# Fitting a minibinder to a cyclase surface of mixed chemistry

A small nonpolar patch among charged side chains poses an awkward problem for a binder. Alanine and methionine offer some hydrophobic surface to bury, but the aspartates and arginine beside them need polar partners or continued access to water. This was the site presented by a cyclase from Actinomycetota, whose sequence here may be one domain of the protein.

Target sequence: MYTLQIEHGIKDFGMWKAAFDRDPLSRAASGVIGHRISQPVDDSHYVVVELDFNERGQAEQLLANLKSKVWNSPSASPALNGAPQTRILESAR

Starting minibinder, 89 residues: QYNVTLTAEALSGLSEEDQIYADNVFDWFRSKLASGDISEELMFNFVDMLVDISDFNDDLQEDVEEAIDQVARRRLRRRLRRRLRRRLQ

All structures and binding changes described here were computed predictions, with nothing measured in the lab.

The starting binder engaged the site with two helices. From helix 2, D18 and Y21 met the target's R22, with Y21 also against target A18, while W28 and K32 reached the region around target D12. From helix 3, N45 and M49 lay against target M15, and D52 against target S75.

A script chose the replacements. Each candidate carried a single change to the reference, the best design up to that point, and was compared with it.

## The two helices facing target R22 and M15

The D18Y candidate ranked far lower than the starting design. The binder's aspartate had formed a salt bridge with target R22, and with tyrosine there the binder could not be placed confidently. Losing the negative charge opposite the arginine was a likely cause.

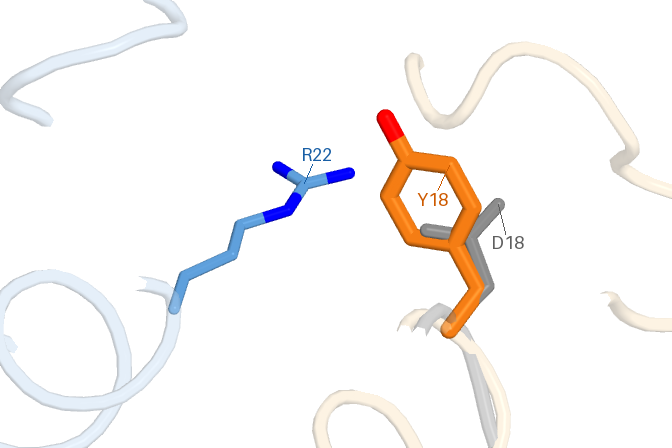
D18Y laid onto the earlier pose near target R22, with the old side chain in gray, the new one in orange and the target in blue. These views use one predicted model apiece and draw its polar contacts as dashes; only those that persist from model to model count as bonds in the text.

Y21I scored far below the reference. The tyrosine had rested against target A18 and R22, whereas the isoleucine version had no reliable predicted position. A shorter, branched side chain probably could not reproduce the broad face of the ring.

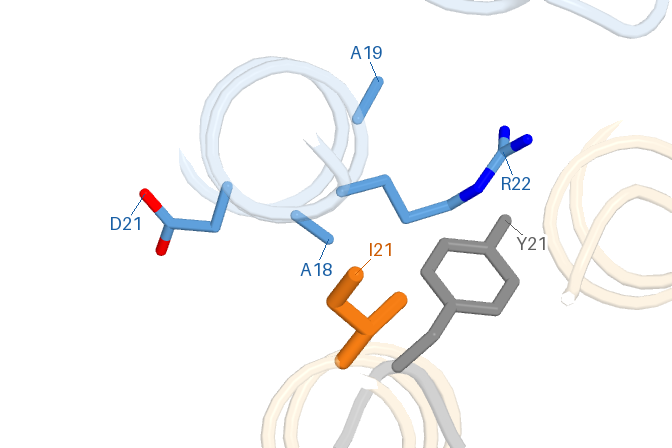
Y21I with target A18, A19, D21 and R22.

On helix 3, M49R was expected to hurt greatly. The binder's methionine had made a nonpolar contact with target M15, and arginine left the arrangement of the complex uncertain. Bringing a charge against that hydrophobic side chain may have been too costly.

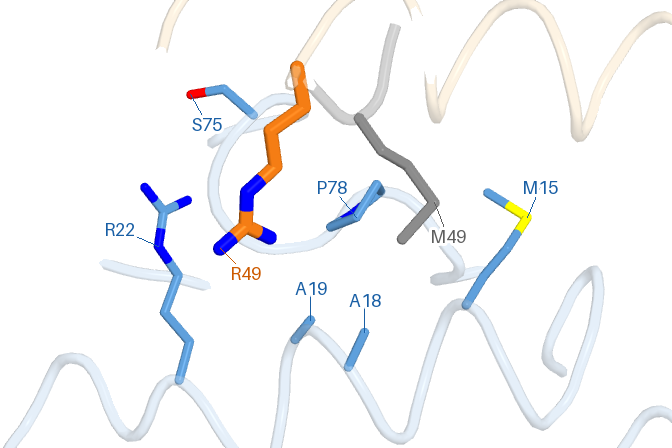
M49R superimposed on the earlier pose, with target residues including M15, S75 and P78.

## Helix 2 along the target's helix

With N24G, the binder ranked higher, and this candidate became the reference. The asparagine had only grazed target A18 and D21, and glycine kept just a marginal contact with A18. The gains appeared nearby: binder E17 now lay against target R22 and formed a salt bridge with it, and binder I20 met target D21. Glycine usually costs a helix some stability, but removing a side chain that contributed little may have let this one settle more favorably on the target.

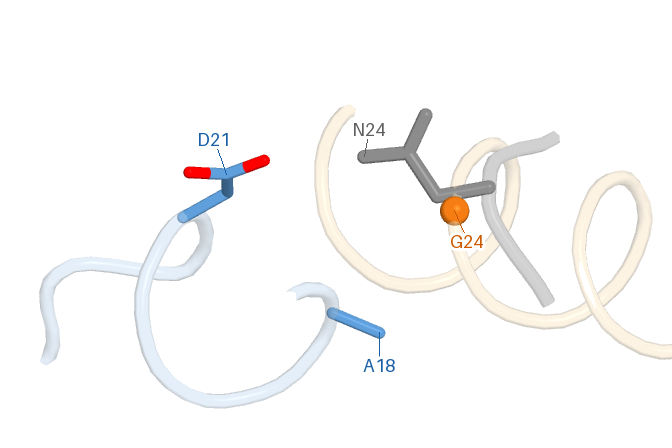
N24G opposite target A18 and D21.

Y21A ranked far lower than the new reference. The tyrosine by now covered target A19 as well as A18 and R22, and trimming it to a methyl group left no dependable model of the complex. As with isoleucine, the result suggested that this patch needed the reach of the full side chain.

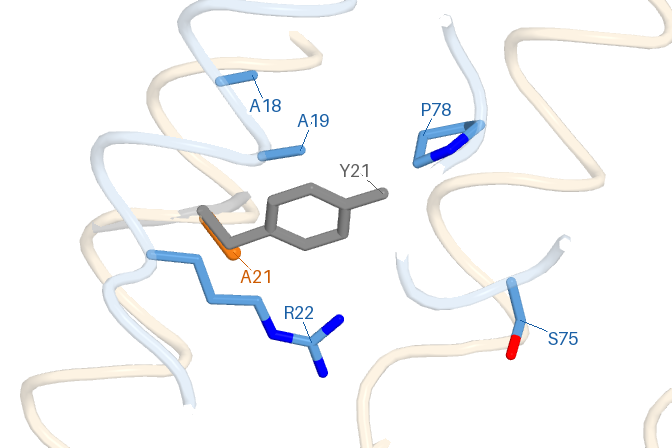
Y21A laid onto the earlier pose, with target residues including A18, A19 and R22.

Y21F scored below the reference. Phenylalanine touched the same target residues, A18, A19 and R22, so the contacts did not explain the drop. The ring apparently did part of the job, with tyrosine's hydroxyl adding something further.

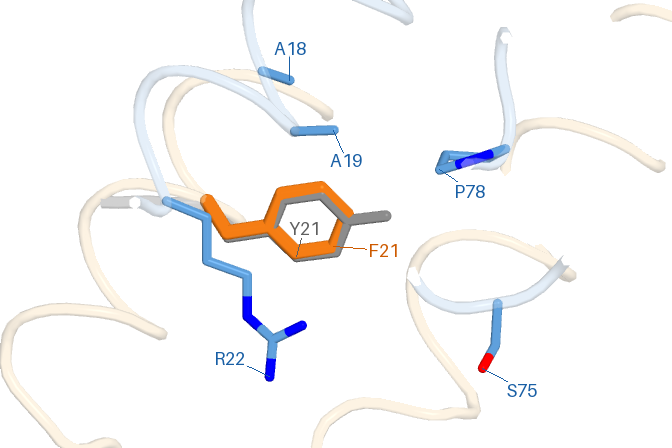
Y21F with target A18, A19, R22, S75 and P78.

Further along helix 2, W28L was expected to hurt badly. Tryptophan had spread across target D12, G14 and M15 while forming a hydrogen bond to D12, and the leucine version could not be positioned with confidence. Leucine has neither the wide ring nor its NH donor, and either loss could have mattered.

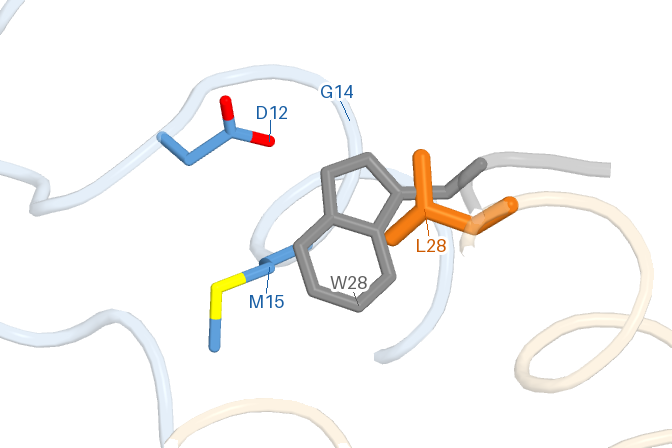
W28L beside target D12, G14 and M15.

## Helix 3 at the target's S75 loop

The charge reversal D52K ranked far lower than the reference. Aspartate had sat against target S75, while lysine gave no trustworthy placement of the binder. Its length, its positive charge or both may have suited this spot poorly.

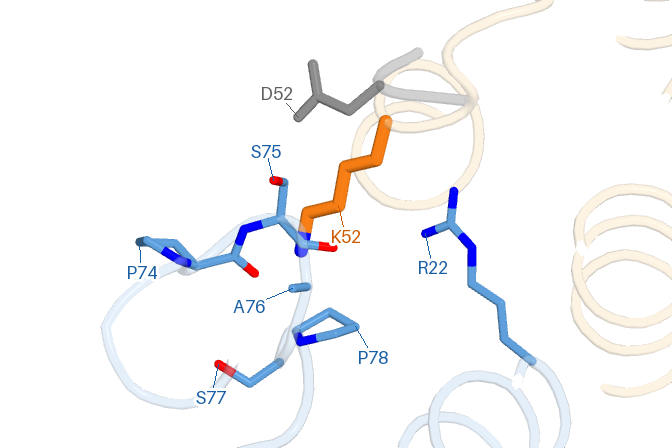
D52K superimposed on the earlier pose, with target R22 and the stretch from P74 to P78.

D52S scored above the reference and was carried forward alongside N24G. Serine kept the contact with target S75, so no new partner accounted for the gain. The aspartate had formed no salt bridge, and a smaller, neutral polar group was plausibly easier to accommodate against the loop.

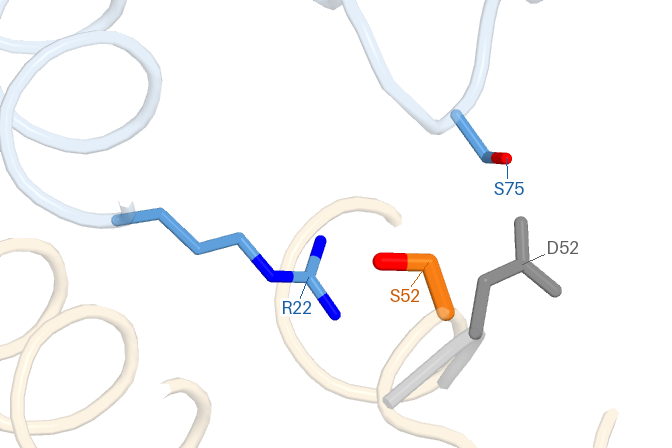
D52S with target R22 and S75.

## Around target A18, M15 and D12

Tried again with S52 in place, Y21F ranked far lower than the reference. The ring still met target A18, A19 and R22, leaving the larger penalty unexplained. Tyrosine was thus preferred in both backgrounds, although no hydrogen bond from its hydroxyl to the target was identified.

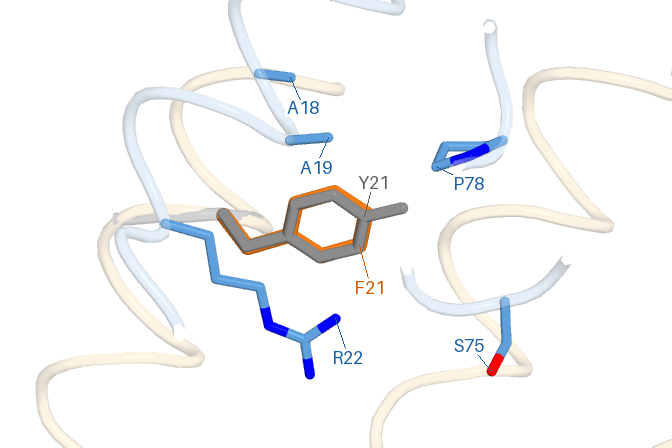
Y21F in the S52 design, with target A18, A19, R22, S75 and P78.

V25F, on helix 2, was expected to hurt severely. Valine had only brushed target A18, and with phenylalanine the predicted complex became unreliable. A light contact need not mean spare room, and the ring may have crowded the approach between the helices.

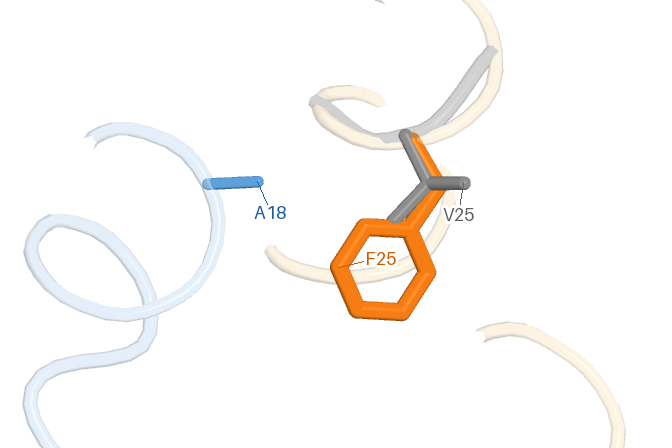
V25F laid onto the earlier pose beside target A18.

The helix 3 replacement N45M scored far below the reference. Both asparagine and methionine lay against target M15, so the contacts offered no clear reason. Giving a hydrophobic target residue a more hydrophobic neighbor was no guarantee of better predicted binding.

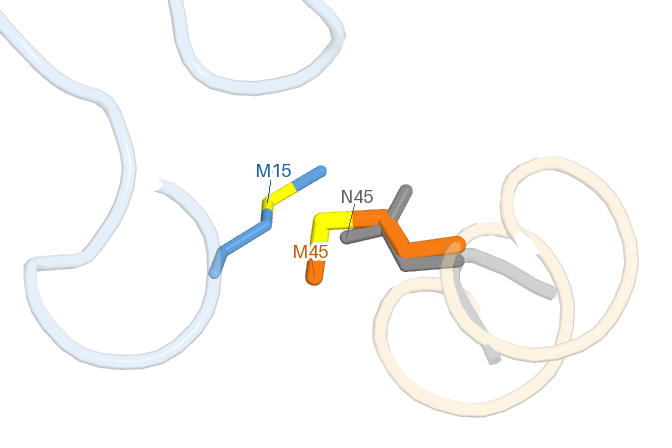
N45M next to target M15.

Back on helix 2, K32F ranked far lower. Lysine had formed a salt bridge with target D12, and the phenylalanine version had no convincing position on the target. The likely problem was that an uncharged ring could not replace the aspartate's positive partner.

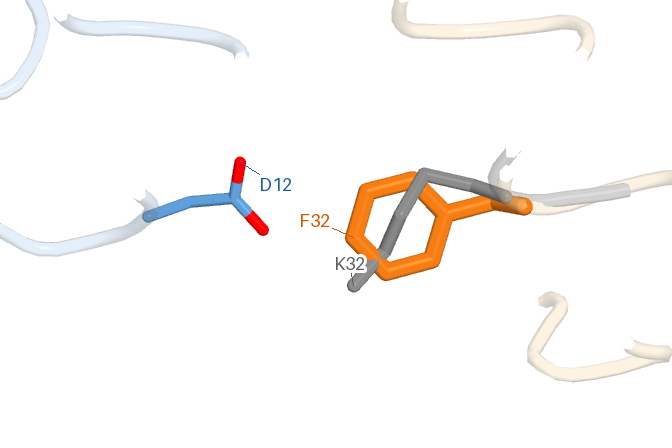
K32F superimposed on the earlier pose near target D12.

## The charged edge at target D21 and R22

I20Y was expected to hurt substantially. Isoleucine had leaned on target D21, and tyrosine did the same. The added bulk may have been awkward, but the contacts themselves did not show why.

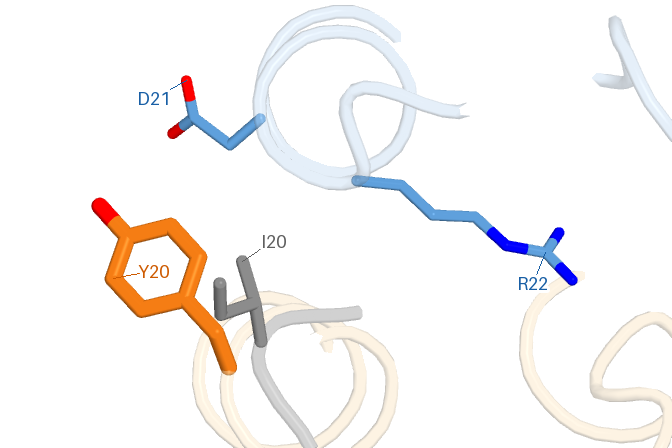
I20Y with target D21 and R22.

The D18L candidate scored far below the reference. The salt bridge to target R22 disappeared, and the binder was modelled in a different pose, with leucine against target V70, A76 and S77. Leucine is much closer to aspartate in size than tyrosine is, so the two replacements together pointed to the lost charge as the cause.

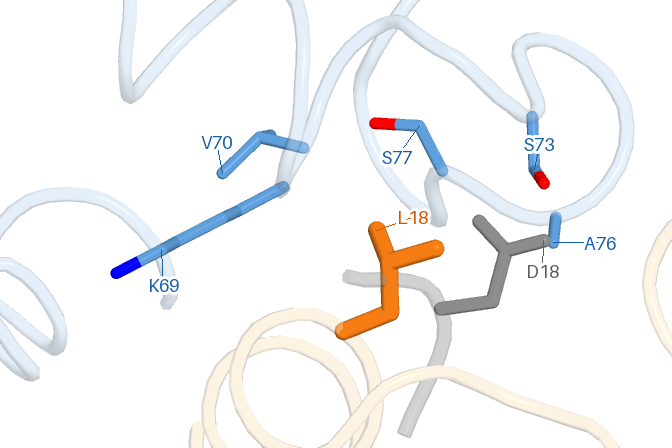
D18L with the old binder laid onto the new pose, near target K69, V70, S73, A76 and S77.

## The contact with target S75

S52W ranked far lower than the reference. Tryptophan touched target S75 as serine had, gaining no further partner despite its size. Like the earlier lysine, it suggested that large side chains fitted poorly here.

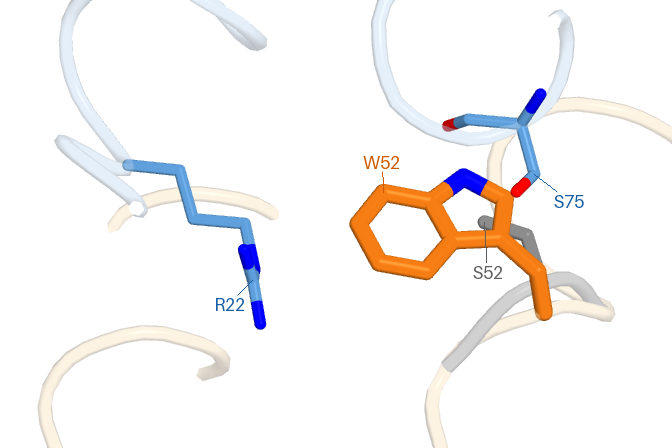
S52W beside target R22 and S75.

With S52N, the binder scored below the reference. Asparagine also retained the contact with target S75. Because it is neutral but about as large as aspartate, the result suggested that serine's advantage involved small size, beyond any benefit of removing the charge.

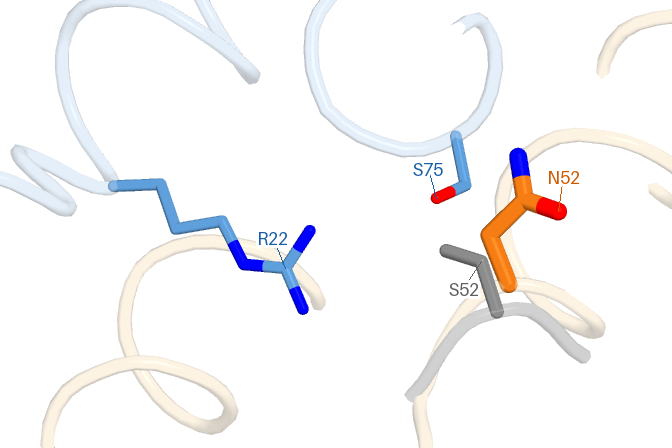
S52N near target R22 and S75.

## Helix 2 at the target's D23 loop

E17Q was expected to help, and it joined the reference. Glutamate had lain against target R22 and formed a salt bridge with it, while glutamine instead made a hydrogen bond to the backbone of target D23. An amide can donate a hydrogen bond, which a carboxylate cannot. With binder D18 already paired to the arginine, another negative charge may also have been of limited value near the target's acidic D21 and D23.

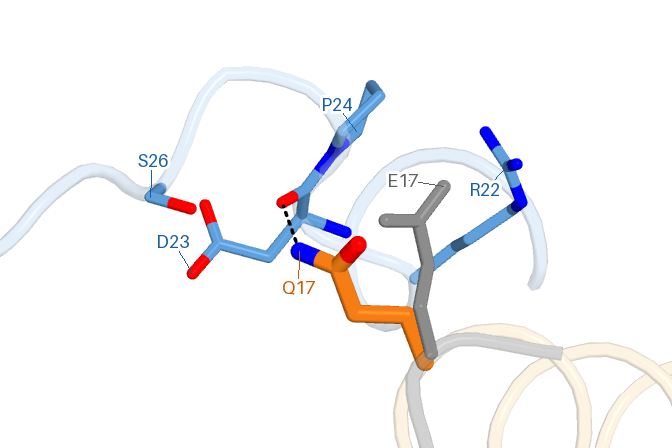
E17Q with target R22, D23, P24 and S26.

## What this surface asked of a binder

The best design combined E17Q, N24G and D52S. It ranked far higher than the start, and its interface was predicted with confidence.

Final sequence: QYNVTLTAEALSGLSEQDQIYADGVFDWFRSKLASGDISEELMFNFVDMLVSISDFNDDLQEDVEEAIDQVARRRLRRRLRRRLRRRLQ

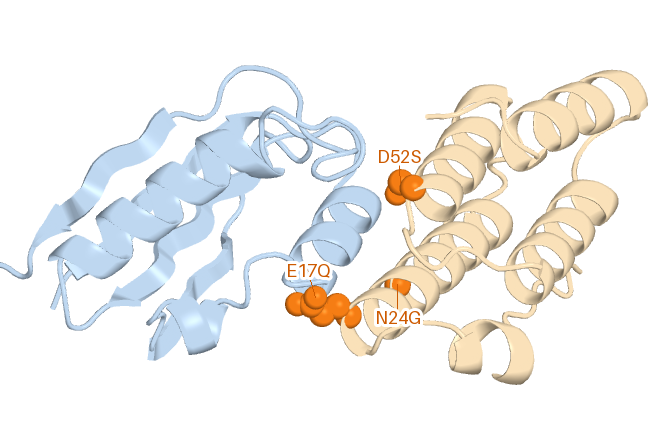
The whole final complex, with the target in pale blue, the binder in pale orange and the side chains that differ from the start as orange spheres.

The predictions favored two aromatic residues on helix 2, flanked by complementary charges. Binder Y21 covered target A18, A19 and R22, and even phenylalanine fell short of it. Binder W28 covered target D12, G14 and M15 and supplied a hydrogen bond. On either side, the binder's acidic D18 paired with target R22 and its basic K32 with target D12. On helix 3, the favored residues were the polar N45 against target M15 and the nonpolar M49 against target M15 and P78.

Around that core, the predictions preferred small or neutral side chains on the binder: glycine at 24, serine at 52 beside target S75, and glutamine at 17 reaching the backbone of target D23. They argued against shrinking the aromatics, trading the charges at 18 and 32 for hydrophobic groups, placing methionine at 45 or arginine at 49, and adding bulk at 20, 25 or 52.